User: A lysine on one strand of my target, mycothiol acetyltransferase, offers its backbone to a designed nanobody.

Target: MGREVVIRKATITDAEGKGYVHYHSWNETYTGLIDQEYLDSRSLKKCIESAKNYPQNTYVAIVDNKVIGFSCYLKARDEDLKDAGEINAIYILKDYYGLGIGKRLMDVCYNELSEYSMISLWVLKSNKHAIDFYEHLGFAKDGKEKEIKISEKTKLNEIRMVLDKFR

Starting nanobody: QVQLVESGGGLVQPGGSLRLSCAASGFTLAGFSVNWYRQVPGQGLEWVTSIDIFGSTAYADSVKGRFTVSRDNPKSTVSLQMNSLKPEDTGVYYCMAYFGYSGGAQHWGQGTQVTVSS

Computed backbone of the complex, before any changes:
Amino acid sequence: MGREVVIRKATITDAEGKGYVHYHSWNETYTGLIDQEYLDSRSLKKCIESAKNYPQNTYVAIVDNKVIGFSCYLKARDEDLKDAGEINAIYILKDYYGLGIGKRLMDVCYNELSEYSMISLWVLKSNKHAIDFYEHLGFAKDGKEKEIKISEKTKLNEIRMVLDKFR
Amino acid sequence: QVQLVESGGGLVQPGGSLRLSCAASGFTLAGFSVNWYRQVPGQGLEWVTSIDIFGSTAYADSVKGRFTVSRDNPKSTVSLQMNSLKPEDTGVYYCMAYFGYSGGAQHWGQGTQVTVSS
Repeated sequence: MGREVVIRKATITDAEGKGYVHYHSWNETYTGLIDQEYLDSRSLKKCIESAKNYPQNTYVAIVDNKVIGFSCYLKARDEDLKDAGEINAIYILKDYYGLGIGKRLMDVCYNELSEYSMISLWVLKSNKHAIDFYEHLGFAKDGKEKEIKISEKTKLNEIRMVLDKFR
Repeated sequence: QVQLVESGGGLVQPGGSLRLSCAASGFTLAGFSVNWYRQVPGQGLEWVTSIDIFGSTAYADSVKGRFTVSRDNPKSTVSLQMNSLKPEDTGVYYCMAYFGYSGGAQHWGQGTQVTVSS
């Protein structure tokens, strides 16, 4: 009896589960990478409220009727990318790593972004696990970086990675 | 068309107050985190404060207790209340919107001048 993983487009009724995954997966992913005082200032309630405000362009991964992962996509927001889609979030609860769910969540975003010749994403430079994952999927760093200060002690240093679908 | 516009700057005496506004058009700020920066003449941009999509805030040590950032998502605005202003707060104040916690595309306003002088 294997656990079935369902990947489907989210509806507003998935907002609570999306918020739960966003809140906990951030803590699991960014402990040791982002200042702990900042991580501790976040709240589950606010993550759920945010998910209720943005239900669109989201796929959820479901195991045992529980949302355990999600991915989000949109038209690329960077001005230098003219014909690109963007994957702006992919999160999976740590207990569900290693089951191919990440690739499946990326694949549904690829389908939704099929009209674009390129897909982009931004990733924390220090998040080597995520960078390795994207490289195995064919993404490559394109040399763009940015730094965002989010508190007195915390700066996020992110790099852009791109997938050229016609290369 | 995506646009951020700052307003509310001006000339104020030390100890006074100003309220800056950052208004979005062509997109909704509800999905964006917002930073305020200031540019002191002859220096680079200094981070002042952040408010994330969840409403959590952080402040530079130089403004803690004097400045308060808030957001009104239905109106697509972020406000910066600046109290107990000092001459060293003088500068051009910019808001910058970016997606989520980890960044993404950045949208910058054109800036609003704040001058604190006796």

How do they meet?

Advisor: Numbering each chain sequentially, that is target Lys149, hydrogen-bonded by binder Asn35, Trp47 and Ser50. CDR2 lies against the target's helices, while CDR3 reaches both helices and strands. All structures and binding outcomes here are computed, not measured.

User: Binder Ile53 grazes target Ser50, and Gly104's backbone hydrogen-bonds to target Lys146. Can I order isoleucine 53 to threonine with glycine 104 to threonine without losing binding?

Advisor: No, predicted binding drops. No reliable pose emerges. Position 104 may lack room for a branched side chain, though either mutation could be responsible.

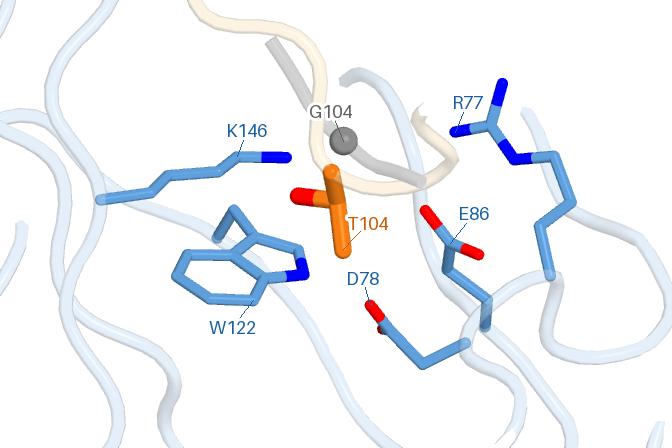
Glycine 104 to threonine, overlaid on the earlier pose, with old residue gray, new orange, and target residues including Asp78 and Lys146 blue. Dashes in these pictures mark polar contacts in a single prediction; a bond that most other predictions lack is treated as absent in the text.

User: Binder Ser50 meets target Lys149 and Ile150; Gly103's backbone bonds to target Glu158. Does serine 50 to isoleucine with glycine 103 to tryptophan do anything to binding?

Advisor: Yes, it weakens predicted binding. Placement is uncertain, but isoleucine lacks serine's hydrogen-bonding hydroxyl, and tryptophan may crowd the loop.

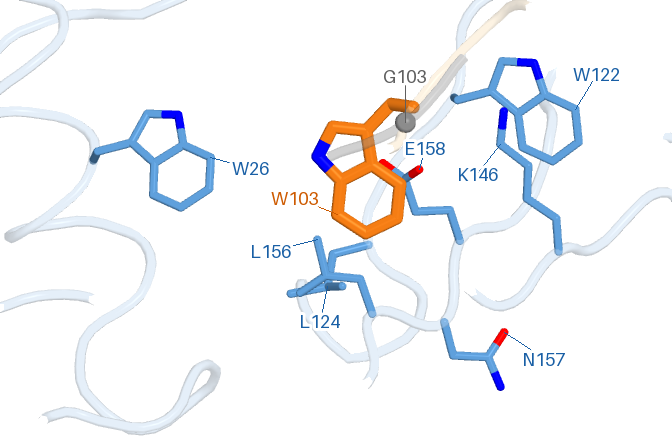
Glycine 103 to tryptophan, overlaid on the earlier pose near target Trp122 and Glu158.

User: Binder Met96 brushes target Ile148, and Gly104 bonds to target Lys146. How does methionine 96 to tryptophan with glycine 104 to leucine stack up against the current lead?

Advisor: Behind it in predicted binding, with no dependable pose. Both mutations add bulk, perhaps more than fits.

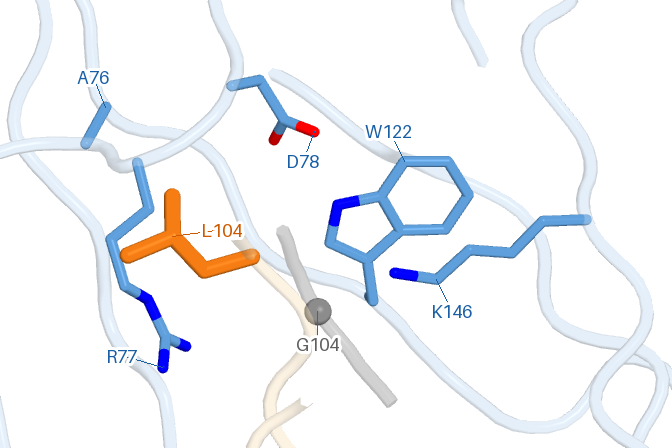
Glycine 104 to leucine, overlaid on the earlier pose near target Arg77 and Trp122.

User: Binder Asp52 hydrogen-bonds to target Tyr38; Phe54 rests against target His22, Lys46, Cys47 and Ser50. Does aspartate 52 to glutamate with phenylalanine 54 to lysine weaken or strengthen the grip?

Advisor: It weakens the predicted grip, leaving the pose unresolved. Glutamate may overreach the hydrogen bond, and lysine could repel target Lys46.

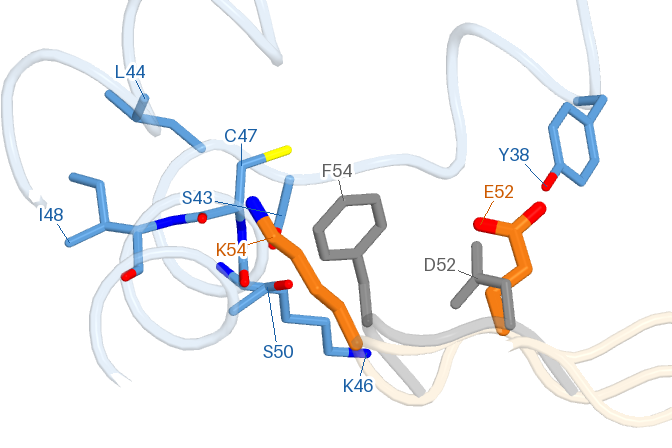
Phenylalanine 54 to lysine and aspartate 52 to glutamate, overlaid on the earlier pose near target Tyr38 and Lys46.

User: Binder Tyr101 contacts target His22, Trp26 and Arg42, and Gly104 bonds to target Lys146. Can I safely order tyrosine 101 to leucine with glycine 104 to threonine?

Advisor: No, binding is expected to fall. There is no trustworthy pose, but leucine cannot keep tyrosine's hydrogen bond to target Arg42, and threonine may restrict the loop.

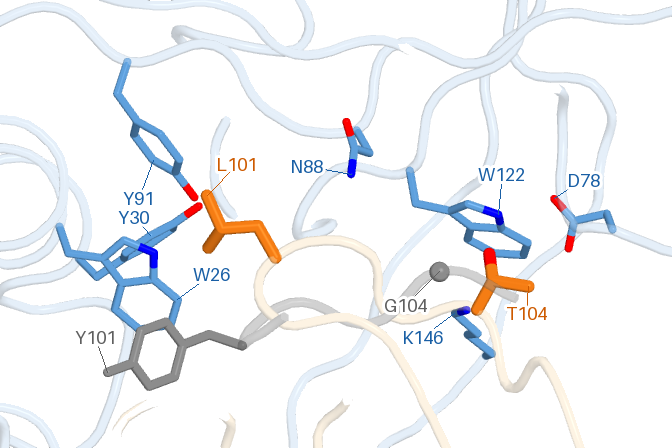
Tyrosine 101 to leucine and glycine 104 to threonine, overlaid on the earlier pose near target Trp26 and Lys146.

User: Binder Ser56 skims target Ser41, Arg42 and Lys46; Ser102 skims target Trp26 and Glu158. Does serine 56 to threonine with serine 102 to glycine change binding at all?

Advisor: Yes, it greatly strengthens predicted binding, and this variant becomes the current lead. Thr56 settles against target Tyr38 and Ser41, while Gly102 only grazes target Lys146, Ile148 and Glu158. The added methyl may fill a gap and glycine may relax the loop, but their contributions cannot be separated.

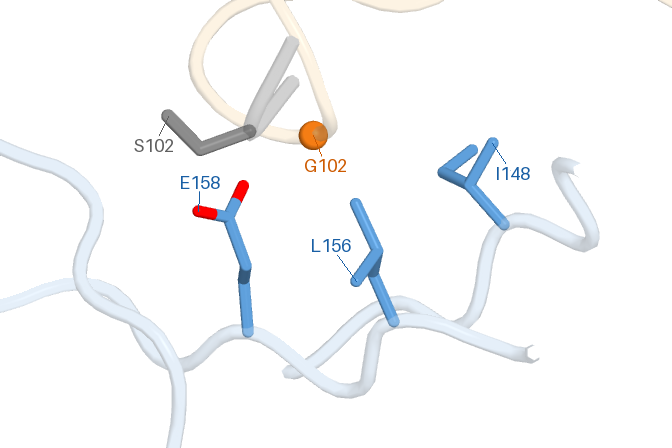
Serine 102 to glycine, near target Ile148, Leu156 and Glu158.

User: Binder Phe54 now touches target His22, Cys47 and Ser50; Gln106 lies against target Lys146 and Ile148. How does phenylalanine 54 to isoleucine with glutamine 106 to phenylalanine compare with the current lead?

Advisor: Ahead in predicted binding, so both carry forward. Ile54 keeps target His22 and Ser50, and Phe106 keeps glutamine's partners, perhaps covering their hydrocarbon portions better. Binder Thr56 also gains target Arg42, and binder Ala58 gains target Tyr38.

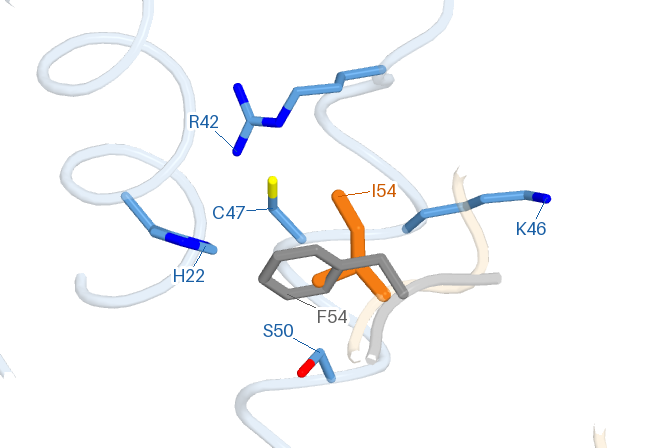
Phenylalanine 54 to isoleucine, near target His22, Cys47 and Ser50.

User: Binder Ser50 sits against target Ile150, and Phe106 against target Lys146 and Ile148. Does serine 50 to arginine with phenylalanine 106 to tryptophan loosen or tighten the grip?

Advisor: It loosens the predicted grip sharply. No convincing pose forms; arginine may be too long and charged to sit beside target Ile150.

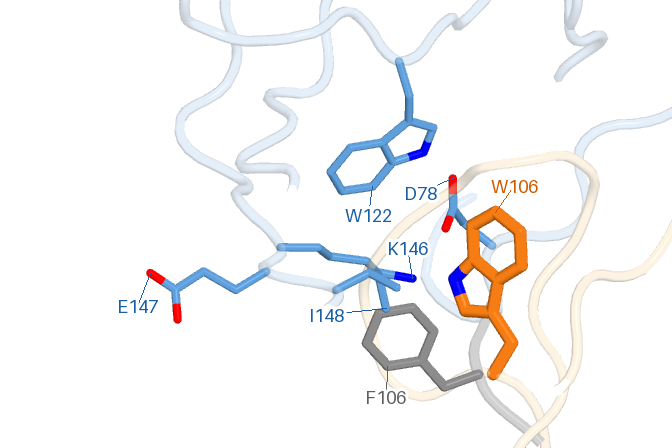
Phenylalanine 106 to tryptophan, overlaid on the earlier pose near target Lys146 and Ile148.

User: Binder Thr56 contacts target Tyr38, Ser41 and Arg42; Ala105 brushes target Arg77, Asp78 and Lys146. Can I order threonine 56 to tyrosine with alanine 105 to tyrosine without worry?

Advisor: No, predicted binding falls steeply. The nanobody cannot be placed reliably, possibly because the rings overfill spaces suited to small residues.

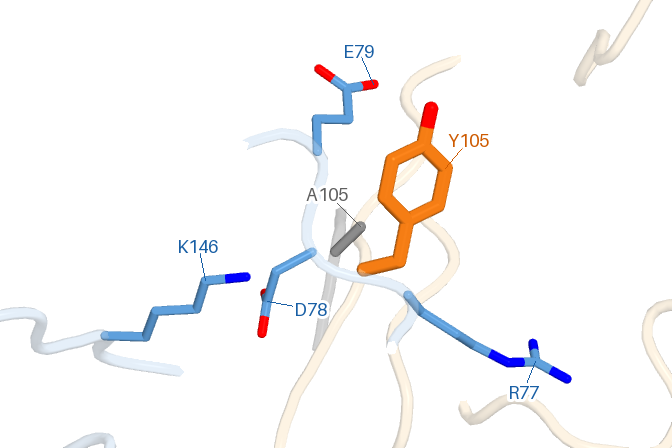
Alanine 105 to tyrosine, overlaid on the earlier pose near target Arg77 and Asp78.

User: Binder Thr57 grazes target Ser41, and Gly102 grazes target Lys146, Ile148 and Glu158. Does threonine 57 to histidine with glycine 102 to tyrosine affect binding?

Advisor: Yes, it weakens modelled binding. His57 stays peripheral, while Tyr102 hydrogen-bonds to target Tyr30 and Tyr91 and touches target Leu156 and Glu158. These added contacts do not explain the loss; glycine's flexibility may matter more.

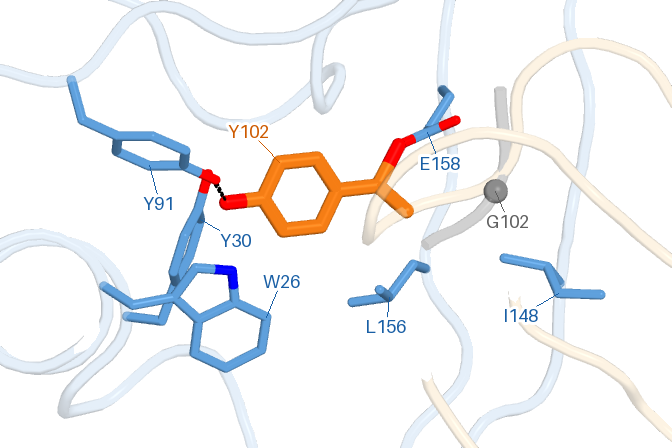
Glycine 102 to tyrosine, near target Tyr30 and Tyr91.

User: Binder Gly102 has those same light contacts, and Gly103's backbone bonds to target Glu158. Where does glycine 102 to aspartate with glycine 103 to asparagine stand against the current lead?

Advisor: Far behind in predicted binding. Asp102 bonds to target Tyr91 and Asn103 meets target Glu86 and Asn88, but the pose shifts, parting binder Thr56 from target Arg42 and binder Ala58 from target Tyr38. The new side chains may lever CDR2 out of position.

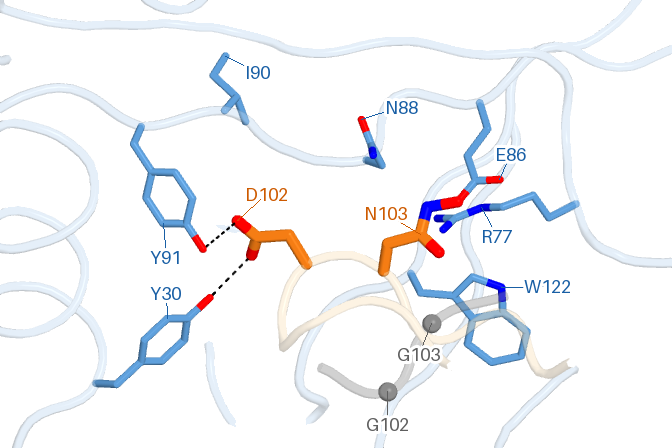
Glycine 103 to asparagine and glycine 102 to aspartate, near target Glu86, Asn88 and Tyr91.

User: Binder Thr56 lies against target Tyr38, Ser41 and Arg42; Gly104 bonds to target Lys146. Would threonine 56 to serine with glycine 104 to serine weaken or strengthen the hold?

Advisor: It greatly weakens the computed hold. Ser104 hydrogen-bonds to target Arg77 and Glu86, yet Ser56 hardly reaches the target. Binder Ala58 loses target Tyr38, and binder Gly103 loses its bond to target Glu158. Poorer packing and a rearranged loop plausibly outweigh the gains.

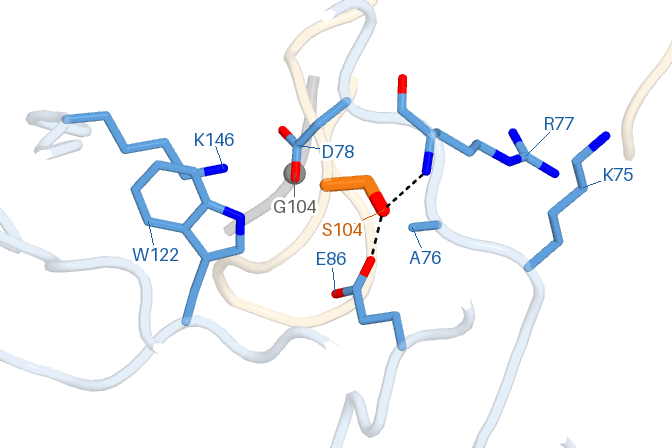
Glycine 104 to serine, near target Arg77 and Glu86.

User: Binder Asp52 bonds to target Tyr38, and Tyr101 leans on target Trp26. Can I order aspartate 52 to alanine with tyrosine 101 to leucine and keep binding?

Advisor: No, expected binding drops heavily. Leu101 touches target Trp26, Tyr30 and Leu156, but Ala52 cannot hydrogen-bond to target Tyr38, and binder Ala58 loses that tyrosine too. The missing polar anchor may matter, though leucine could share the blame.

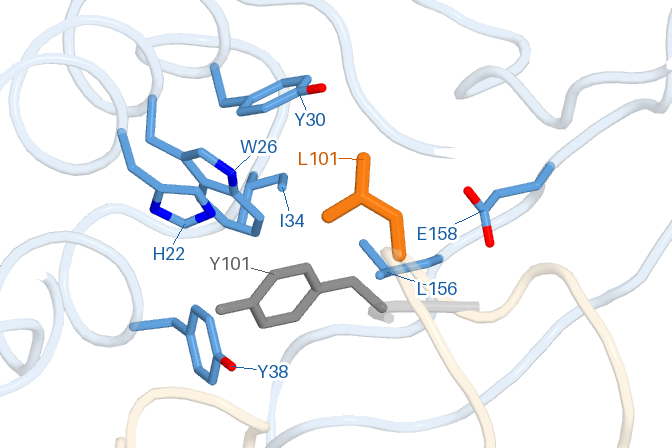
Tyrosine 101 to leucine, near target Trp26, Tyr30 and Leu156.

User: Binder Gly55 just reaches target Lys46, and Phe99 rests on target Arg77. Does glycine 55 to tryptophan with phenylalanine 99 to tyrosine do anything?

Advisor: Yes, it strengthens predicted binding, making this variant the current lead. Trp55 lies against target Lys46, and Tyr99 keeps target Arg77. A broad ring beside lysine may offset the contacts lost between binder Ile54, Gly103 and Phe106 and target Ser50, Glu158 and Ile148, respectively.

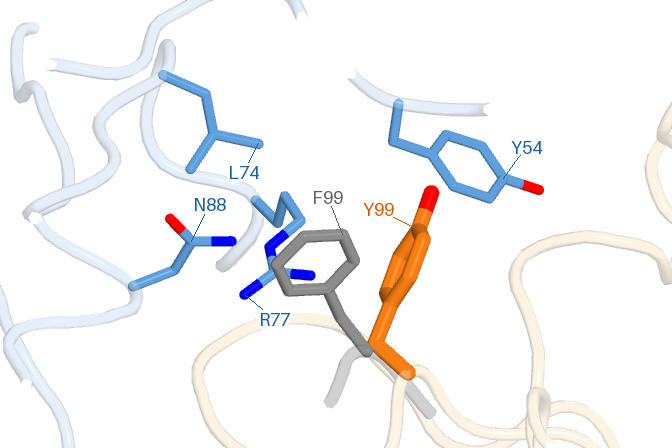
Phenylalanine 99 to tyrosine, near target Tyr54, Arg77 and Asn88.

User: With those rings on target Lys46 and Arg77, how does tryptophan 55 to phenylalanine with tyrosine 99 to valine stack up?

Advisor: Far behind the current lead in predicted binding. Both keep their partners, and Val99 adds a backbone bond to target Lys146, but binder Ser50 loses its bond to target Lys149. That loss, or less aromatic surface beside the positive charges, could be the cause.

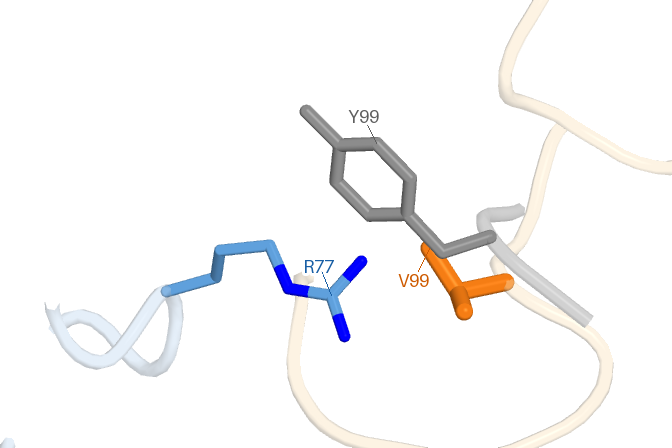
Tyrosine 99 to valine, near target Arg77.

User: Binder Tyr98 covers target Ile148, and Gly102's backbone now bonds to target Lys146. Does tyrosine 98 to isoleucine with glycine 102 to aspartate weaken or strengthen the grip?

Advisor: It severely weakens the predicted grip, and no credible pose remains. Isoleucine may cover less of the strand, while aspartate could strain the loop or repel target Glu86 and Glu158.

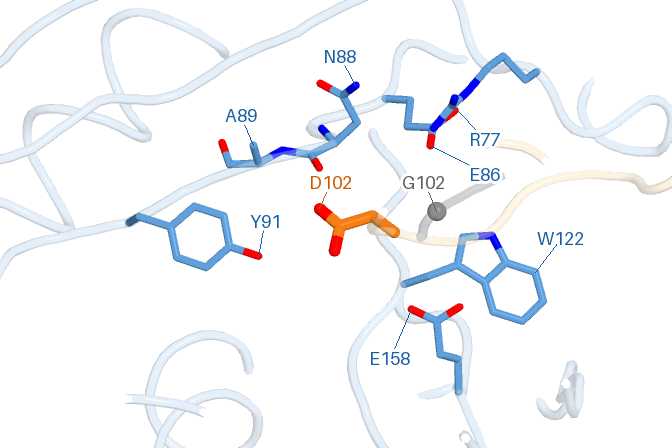
Glycine 102 to aspartate, overlaid on the earlier pose near target Glu86 and Glu158.

User: Binder Ile54 now contacts target Lys46 and Cys47, and Gly102 bonds to target Lys146. Can I order isoleucine 54 to phenylalanine with glycine 102 to serine without sacrificing binding?

Advisor: No, predicted binding drops sharply. Phe54 returns to target His22, Cys47 and Ser50, while Ser102 merely brushes target Trp122 and Glu158. The lost backbone bond may be responsible, but neither reversion is tested alone.

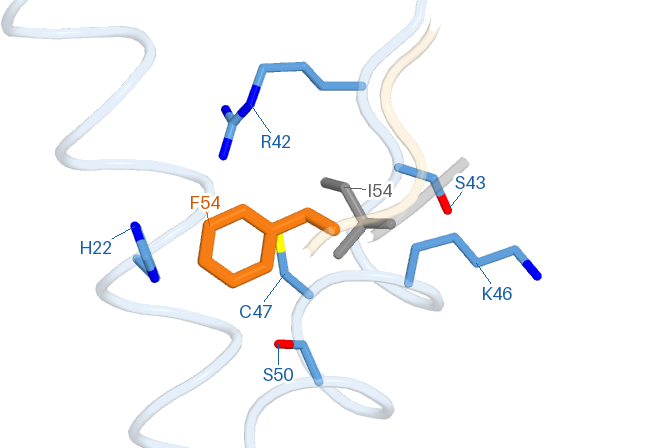
Isoleucine 54 to phenylalanine, near target His22, Cys47 and Ser50.

User: Which design comes out best overall?

Advisor: The current lead, carrying Ile54, Trp55, Thr56, Tyr99, Gly102 and Phe106, which is predicted to bind far better than the start.

Its sequence: QVQLVESGGGLVQPGGSLRLSCAASGFTLAGFSVNWYRQVPGQGLEWVTSIDIIWTTAYADSVKGRFTVSRDNPKSTVSLQMNSLKPEDTGVYYCMAYYGYGGGAFHWGQGTQVTVSS

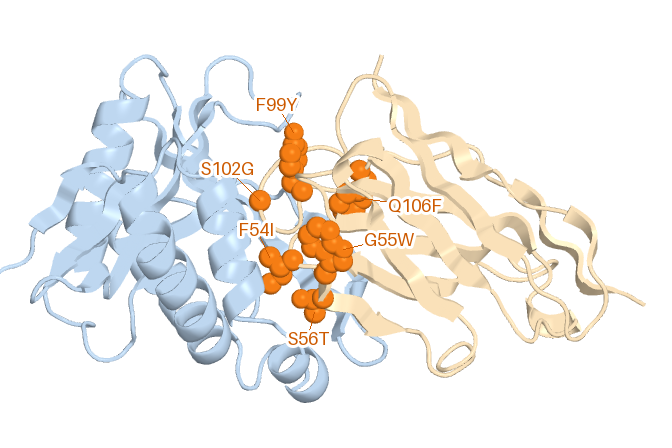
The final complex, with target pale blue, binder pale orange and side chains that differ from the start as orange spheres.

User: What does this target want from a binder?

Advisor: The predictions favor polar anchors: binder Asn35 and Ser50 on the backbone of target Lys149, and binder Asp52 on target Tyr38. Binder aromatics Trp47, Tyr98 and Phe106 cover the target stretch from Lys146 to Glu152, and binder Tyr101 meets target Trp26.

On the helical side, they favor compact, branched residues at binder 54 and 56. Broad rings at binder 55 and 99 appear to suit target Lys46 and Arg77. Glycines at binder 102, 103 and 104 let the backbone bond to target Lys146, Glu86 and Asp78.

Because the mutations come in pairs, each preference is an inference. The predictions argue against long charged residues at binder 50 or 54, tyrosines at 56 and 105 together, and side chains in the glycine run, even ones that add hydrogen bonds.